# Sequence changes in a minibinder against the toxin RelE

The binder covered a surface of the bacterial addiction module toxin RelE formed by one face of a helix and the strands and loops beside it. Small nonpolar residues occupied the middle of this helical face, with lysines toward one end and acidic residues toward the other.

Target sequence: MYQIKLTAQAKKELKKIKLLHQKAIDAVFEDLKENPRLGKPLTRELTGKYSYKIGVYRLIYSINAKDKIIFILTAGHRLTIYK

Starting sequence of the 75-residue minibinder: MERQLRRLQRLLAAIIPPGDARFIVNAARDAPGEGAKKRGRRFLAIMREAARDTPRSSARSQALRLIATLTRMLQ

The predicted pose of the binder on its target:
Amino acid sequence: MYQIKLTAQAKKELKKIKLLHQKAIDAVFEDLKENPRLGKPLTRELTGKYSYKIGVYRLIYSINAKDKIIFILTAGHRLTIYK
Amino acid sequence: MERQLRRLQRLLAAIIPPGDARFIVNAARDAPGEGAKKRGRRFLAIMREAARDTPRSSARSQALRLIATLTRMLQ
């Protein structure tokens, strides 16, 4: 079973999001714990990271398979605010 | 299932902000892969609590009944 860990920035981003949207994102975290590769693998300078879209939000995360940790790097990307 | 999700979105939009109704229904629709049933149930539970937190109305009652039906379908 993987653990979810958030960077300080990701925690701060999530706290700015309205509660209904936070709950949906938390549900995605539970799914990622069971299957970390549900997201889309990224390429080029972001190779090794994954993206999971939730409506207007986007999670960017990395997987540490050795320690079974999913690091949430961002969670409410600046680009999703435009929409 | 898609027809029922569209109906649920309309019912929820009558009792919560329409943008929130669209967001949560789209999140449930976009859930890929194995575990889609479990994820669908999680999102339906979120919708249920949001609807229960609103004033009583016909739309609220219809939304809660539809959520219950969809939840049973995902068993």
């Amino acid at each position: 079973m993987y653990q979810i860990k958030l960077t300080a920035q990701a925690k701060k981003e999530l706290k700015k999001i309205k509660l209904l949207h936070q709950k949906a994102i938390d549900a995605v975290f539970e799914d990622l714990k069971e299957n970390p590769r549900l997201g889309k693998p990224l390429t080029r300078e972001l190779t090794g990271k994954y993206s999971y879209k939730i409506g207007v939000y986007r999670l960017i995360y990395s997987i540490n398979a050795k320690d079974k940790i999913i690091f949430i790097l961002t969670a409410g990307h600046r680009l999703t605010i435009y929409k | 299932m898609e027809r029922q999700l569209r109906r649920l979105q309309r019912l929820l939009a009558a009792i919560i902000p329409p943008g929130d109704a669209r967001f949560i229904v789209n999140a449930a629709r976009d859930a890929p892969g194995e575990g889609a049933k479990k994820r669908g149930r999680r999102f339906l539970a979120i919708m249920r609590e949001a609807a229960r937190d609103t004033p009583r109305s016909s739309a609220r009652s219809q939304a809660l009944r539809l959520i219950a039906t969809l939840t049973r379908m995902l068993q």

All structures and binding outcomes described here came from computation, and none was measured.

The starting design met the target with its second and third helices. On helix 2, binder D20 engaged target K18, L20 and H21, binder F23 lay between the target helix and the segment from I54 to Y57, and binder P32 rested against target Y52. On helix 3, binder F43 and I46 covered target K23, A24 and A27, while binder K38, R39 and R42 formed salt bridges to the acidic patch at target D31 and E34. Each step was made from, and compared with, the parent sequence, meaning the best design up to that point.

## Step 1: R42→Y

The change R42→Y on binder helix 3 was expected to reduce affinity. The arginine had lain along target A27 and E30 and formed a salt bridge with D31, whereas the tyrosine variant could not be placed reliably on the target. Tyrosine carries no positive charge, so loss of the pairing with the acidic patch was a plausible cause.

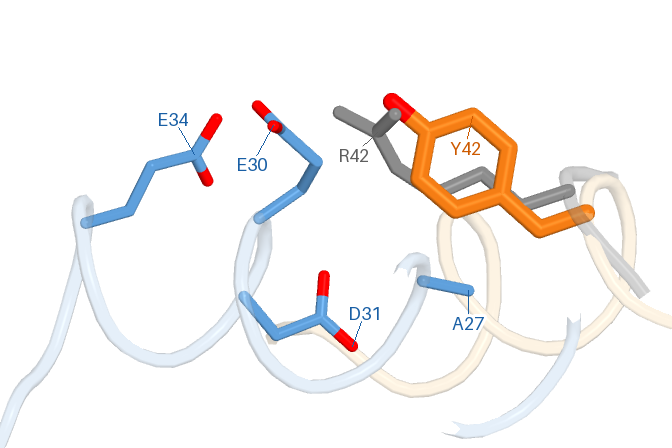
R42→Y is shown near target A27, E30, D31 and E34, with the old side chain in gray, the new one in orange and target residues in blue. Here and below, any dashes link polar atoms that lie close in one sampled model; the discussion ignores those that don't recur across predictions.

## Step 2: F23→S

The calculation strongly disfavored F23→S on binder helix 2. The phenylalanine had contacted H21 and A24 on the target helix as well as target I54, G55 and Y57. With serine, no dependable binding mode emerged. A small polar side chain probably left this largely nonpolar groove unfilled.

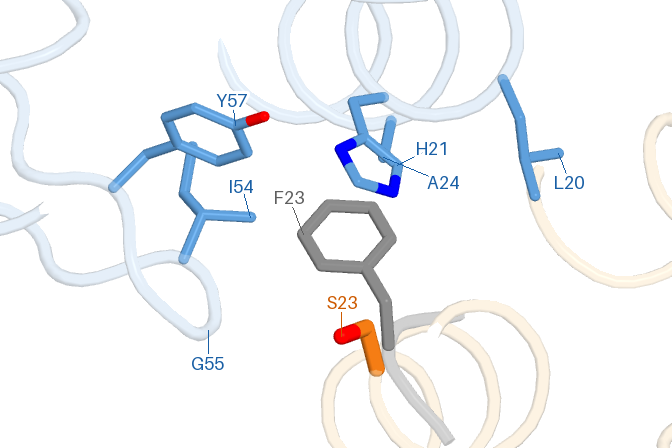
F23→S is shown with target L20, H21, A24, I54, G55 and Y57, the variant laid onto the parent's pose.

## Step 3: L5→F

On binder helix 1, L5→F was predicted to be neutral and was not retained. Neither side chain made consistent contact with the target, so the added aromatic surface apparently had nothing to engage. Elsewhere, binder R42 lost its contact with target E30 at no evident cost.

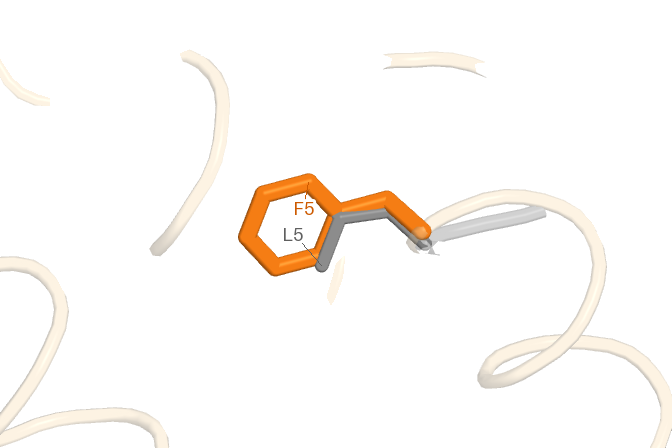
L5→F is shown with no target residue close enough to be drawn.

## Step 4: F23→I, R42→Y and A50→M

Together, F23→I, R42→Y and A50→M were expected to hurt substantially, and the modelled complex became uncertain. The binder gave up both the ring beside target A24 and I54 and an arginine paired with target D31. Methionine also added bulk where binder A50 had only grazed target L20. R42→Y had been disfavored alone, but the shares of the other two changes could not be separated.

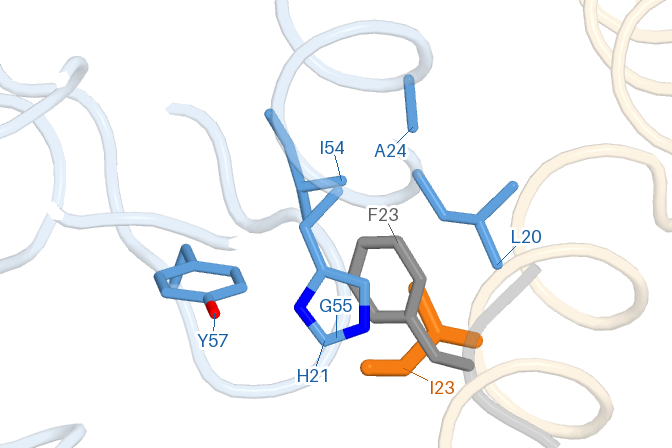
F23→I is shown with target L20, H21, A24, I54, G55 and Y57, the variant superimposed on the parent's pose.

## Step 5: F23→V, A31→L and F43→Q

The combination of F23→V, A31→L and F43→Q was predicted to be deleterious. In the parent sequence, binder F23 and F43 had both contacted target A24, with F43 also covering target A27, and binder A31 had lightly brushed target Y52. The variant had no well-defined position on the target. Removing both rings may have stripped away much of the nonpolar contact, although no individual change could be blamed.

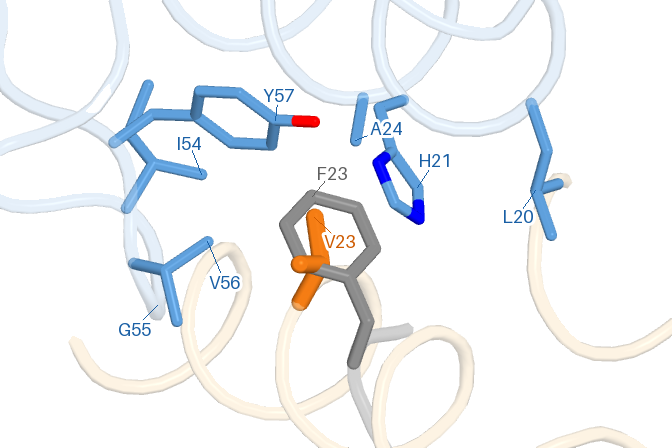
F23→V is shown among target L20, H21, A24 and I54 through Y57.

## Step 6: D20→Y, P32→Y and R42→N

Introducing D20→Y, P32→Y and R42→N was expected to reduce affinity sharply. Binder D20 had formed a salt bridge with target K18 and a hydrogen bond to H21, binder P32 had touched target Y52, and binder R42 had paired with target D31. The new contacts could not be assigned with confidence. Loss of complementary charge at both ends of the site was one possible explanation, and the bulk added at position 32 was another.

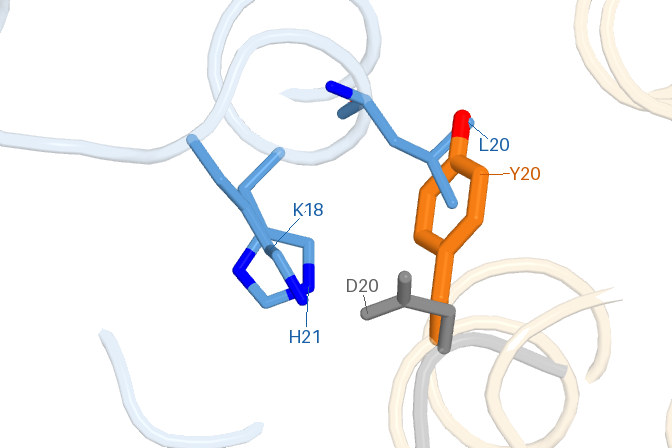
D20→Y is shown beside target K18, L20 and H21, the variant laid onto the parent's pose.

## Step 7: F23→I, I24→M and F43→R

F23→I, I24→M and F43→R were jointly disfavored by the calculation, which gave no reliable bound arrangement. Binder I24 had made only marginal contact with target L20 and A24, while the two phenylalanines had covered the nonpolar center of the site. A charged arginine seemed poorly suited to target A24 and A27, but its effect was confounded with the other changes, including loss of the F23 ring.

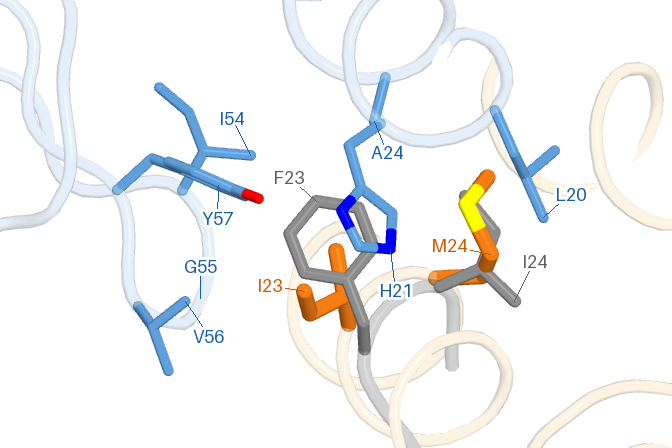
F23→I and I24→M are shown with target L20, H21, A24 and I54 through Y57.

## Step 8: D20→R, F23→Y and R39→L

The set D20→R, F23→Y and R39→L was predicted to be highly deleterious. It reversed the binder charge facing target K18, added a hydroxyl to the ring in the groove, and removed the salt bridge from binder R39 to target D31. The variant's placement was uncertain. Poorer charge matching could account for the outcome, so the step did not establish whether tyrosine alone would be tolerated at position 23.

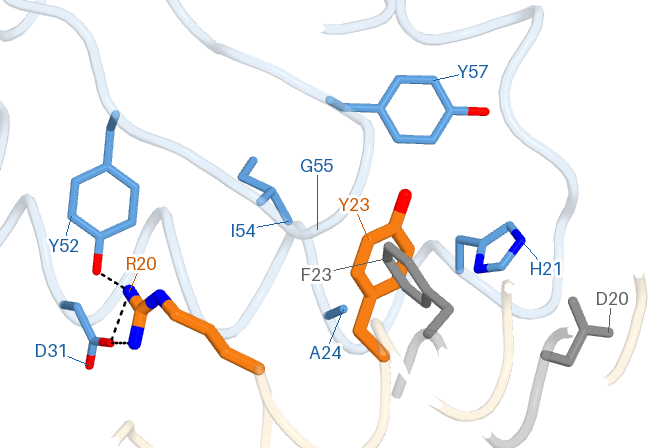
F23→Y and D20→R are shown with target H21, A24, D31, Y52, I54, G55 and Y57.

## Step 9: M73→E

M73→E on binder helix 4 was expected neither to help nor to hurt, and the parent sequence was kept. Neither methionine nor glutamate engaged the target consistently, which probably explained why the new charge mattered so little.

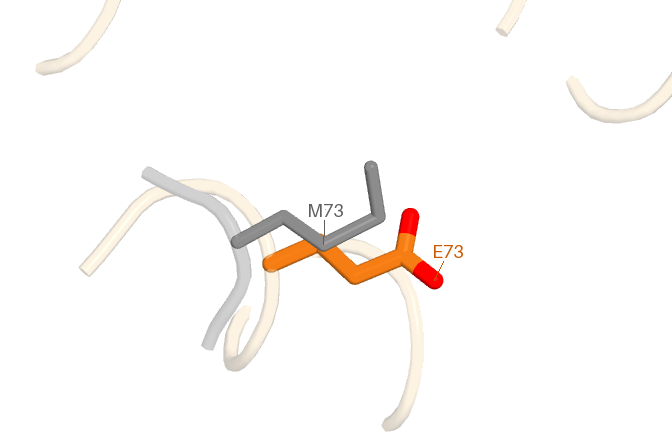
M73→E is shown with no target residue near enough to appear.

## Step 10: F23→M

The single change F23→M was expected to hurt. The ring's contacts with target H21, A24, I54, G55 and Y57 gave way to a poorly determined complex. The predicted penalty was smaller than for serine, suggesting that a flexible hydrophobic chain replaced part of what phenylalanine supplied, but that the ring's size or flat shape also mattered.

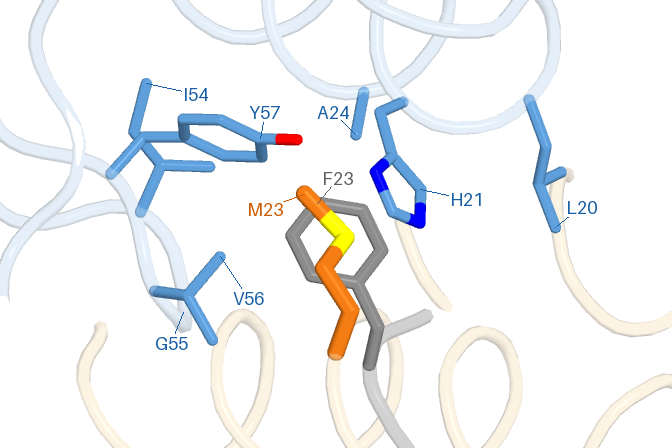
F23→M is shown among target L20, H21, A24 and I54 through Y57.

## Step 11: I46→V

The calculation was indifferent to I46→V on binder helix 3, and the parent sequence stood. Valine lay against target K23 as isoleucine had, so the shorter branched side chain appeared sufficient. Binder R42 lost its contact with target A27 without an apparent penalty.

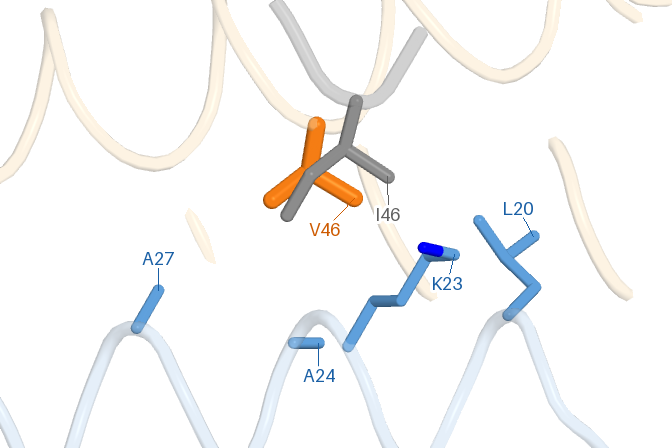
I46→V is shown beside target L20, K23, A24 and A27.

## Step 12: A50→I

Farther along binder helix 3, A50→I was predicted to be deleterious. The alanine had just reached target L20, and the isoleucine variant could not be positioned with confidence. Such a slight original contact explained little, though a larger β-branched residue might have crowded the interface edge or suited the helix less well.

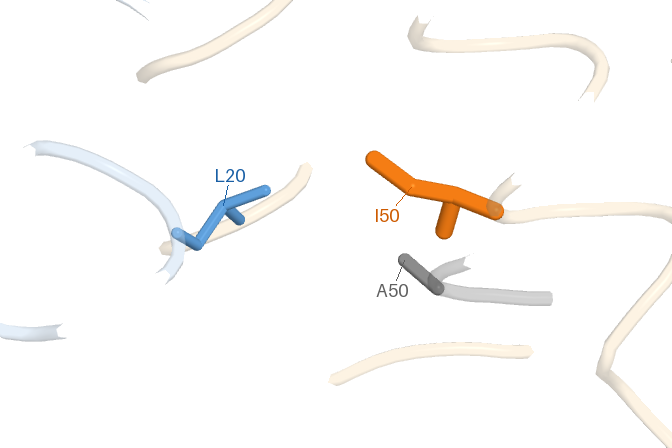
A50→I is shown next to target L20.

## Step 13: A28→L, D30→E and I46→V

In combination, A28→L, D30→E and I46→V were expected to enhance affinity, and all three entered the parent sequence. On binder helix 2, position 28 made no consistent target contact before or after. The longer glutamate at binder position 30 came into glancing contact with target K53 and G55, where aspartate had held none, and binder V46 preserved the contact with target K23. Because I46→V alone had been neutral, the gain probably involved one or both helix 2 changes, but neither was isolated.

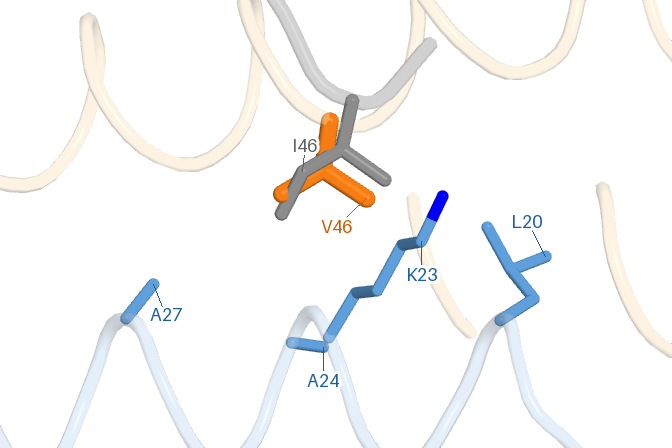
I46→V is shown with target L20, K23, A24 and A27.

## Step 14: P32→V

P32→V on binder helix 2 was strongly favored by the calculation and was carried forward. Although the proline had touched target Y52 in the starting design, it had no persistent target contact in the current parent sequence, and neither did valine. Direct contacts therefore did not explain the large gain. Replacing proline restores a backbone amide hydrogen and relaxes a conformational restriction, which may have let the helix adopt a more suitable shape.

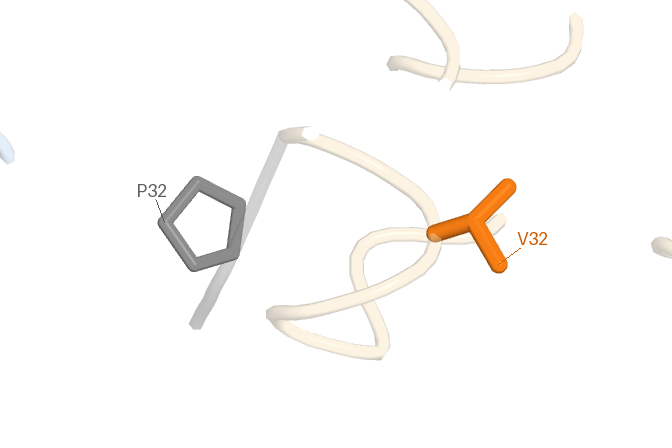
P32→V is shown with the old binder laid onto the new pose and no target residue close enough to be drawn.

## Step 15: L5→F

In the updated parent sequence, L5→F was expected to leave affinity essentially unchanged and was not adopted. As before, neither residue at this helix 1 position held a contact with the target.

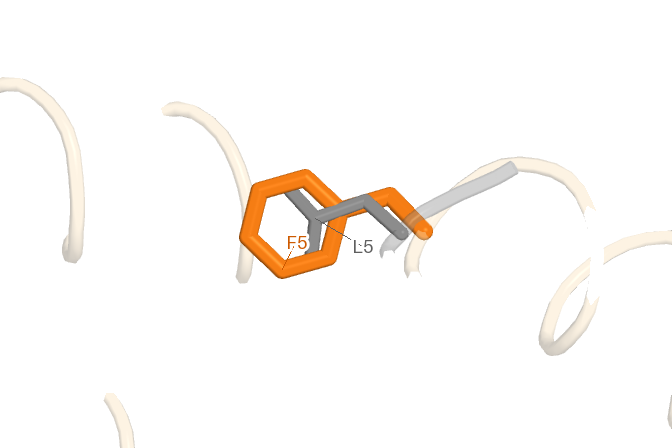
L5→F is shown with no target residue within drawing distance.

## Step 16: R39→Y

The calculation disfavored R39→Y on binder helix 3, so arginine was retained. In the parent sequence it formed a salt bridge with target D31 and a hydrogen bond to target Y52. Tyrosine leaned against target D31 and L38 but made neither polar interaction, and binder K38 also lost its close packing against target E34. The new nonpolar contact apparently did not compensate for these losses on the acidic patch.

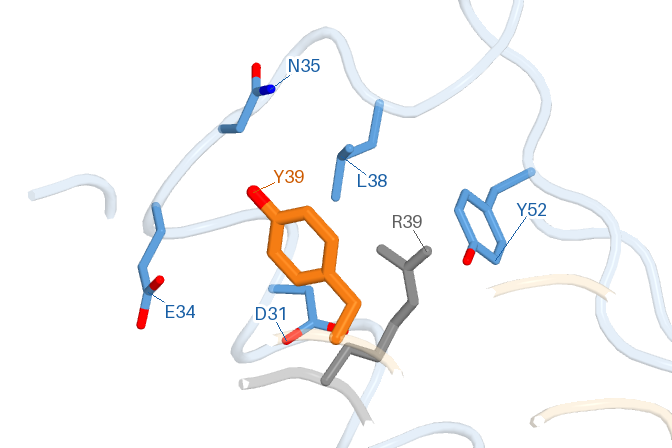
R39→Y is shown with target D31, E34, N35, L38 and Y52.

## Step 17: A27→L

A27→L on binder helix 2 was predicted to be beneficial and was kept. Both alanine and leucine contacted target I54, while binder F43 gave up the contact it had made with that residue in the parent sequence. The larger leucine probably covered the hydrophobic I54 side chain more fully than alanine could.

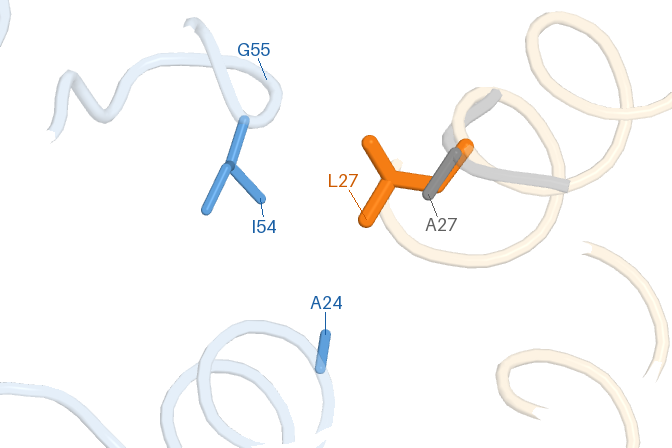
Binder A27→L is shown with target A24, I54 and G55.

## The final design

The best design overall carried A27→L, A28→L, D30→E, P32→V and I46→V. Together these changes were expected to enhance affinity greatly over the starting design, and the interface was predicted with confidence.

Final sequence: MERQLRRLQRLLAAIIPPGDARFIVNLLREAVGEGAKKRGRRFLAVMREAARDTPRSSARSQALRLIATLTRMLQ

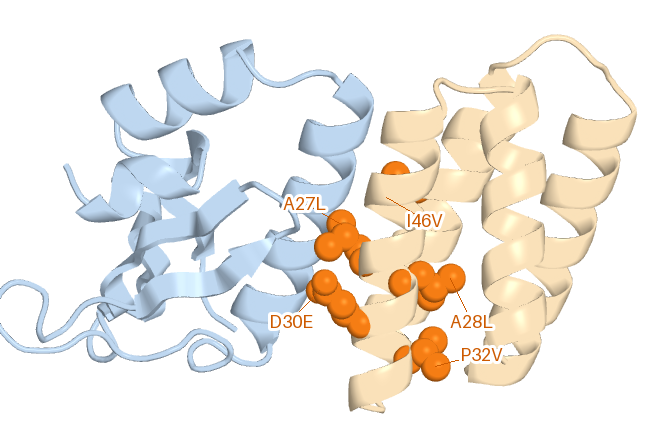
The whole final complex is shown with the target in pale blue, the binder in pale orange and side chains that differ from the start as orange spheres.

## What the predictions favored against RelE

The predictions favored a hydrophobic center flanked by complementary charges. In the final complex, binder F23 contacted target H21, A24 and Y57, binder L27 covered target I54, and binder F43 lay over target A24, A27 and V28. Phenylalanine was preferred to methionine and especially serine at position 23, and leucine to alanine at 27. Support for a ring at 43 was less direct, since it was replaced only alongside other changes. At position 46, either isoleucine or valine served against target K23.

At one end, acidic binder D20 paired with target K18 and hydrogen-bonded to H21, although it too was never varied alone. At the other, the acidic patch suited long basic side chains: binder K38 paired with target E34, binder R39 with target D31, and binder R42 with both. Outside the direct contacts, valine was strongly preferred to proline at binder position 32. The predictions argued against giving up the F23 ring, exchanging either R39 or R42 for tyrosine, and enlarging binder A50 to isoleucine beside target L20.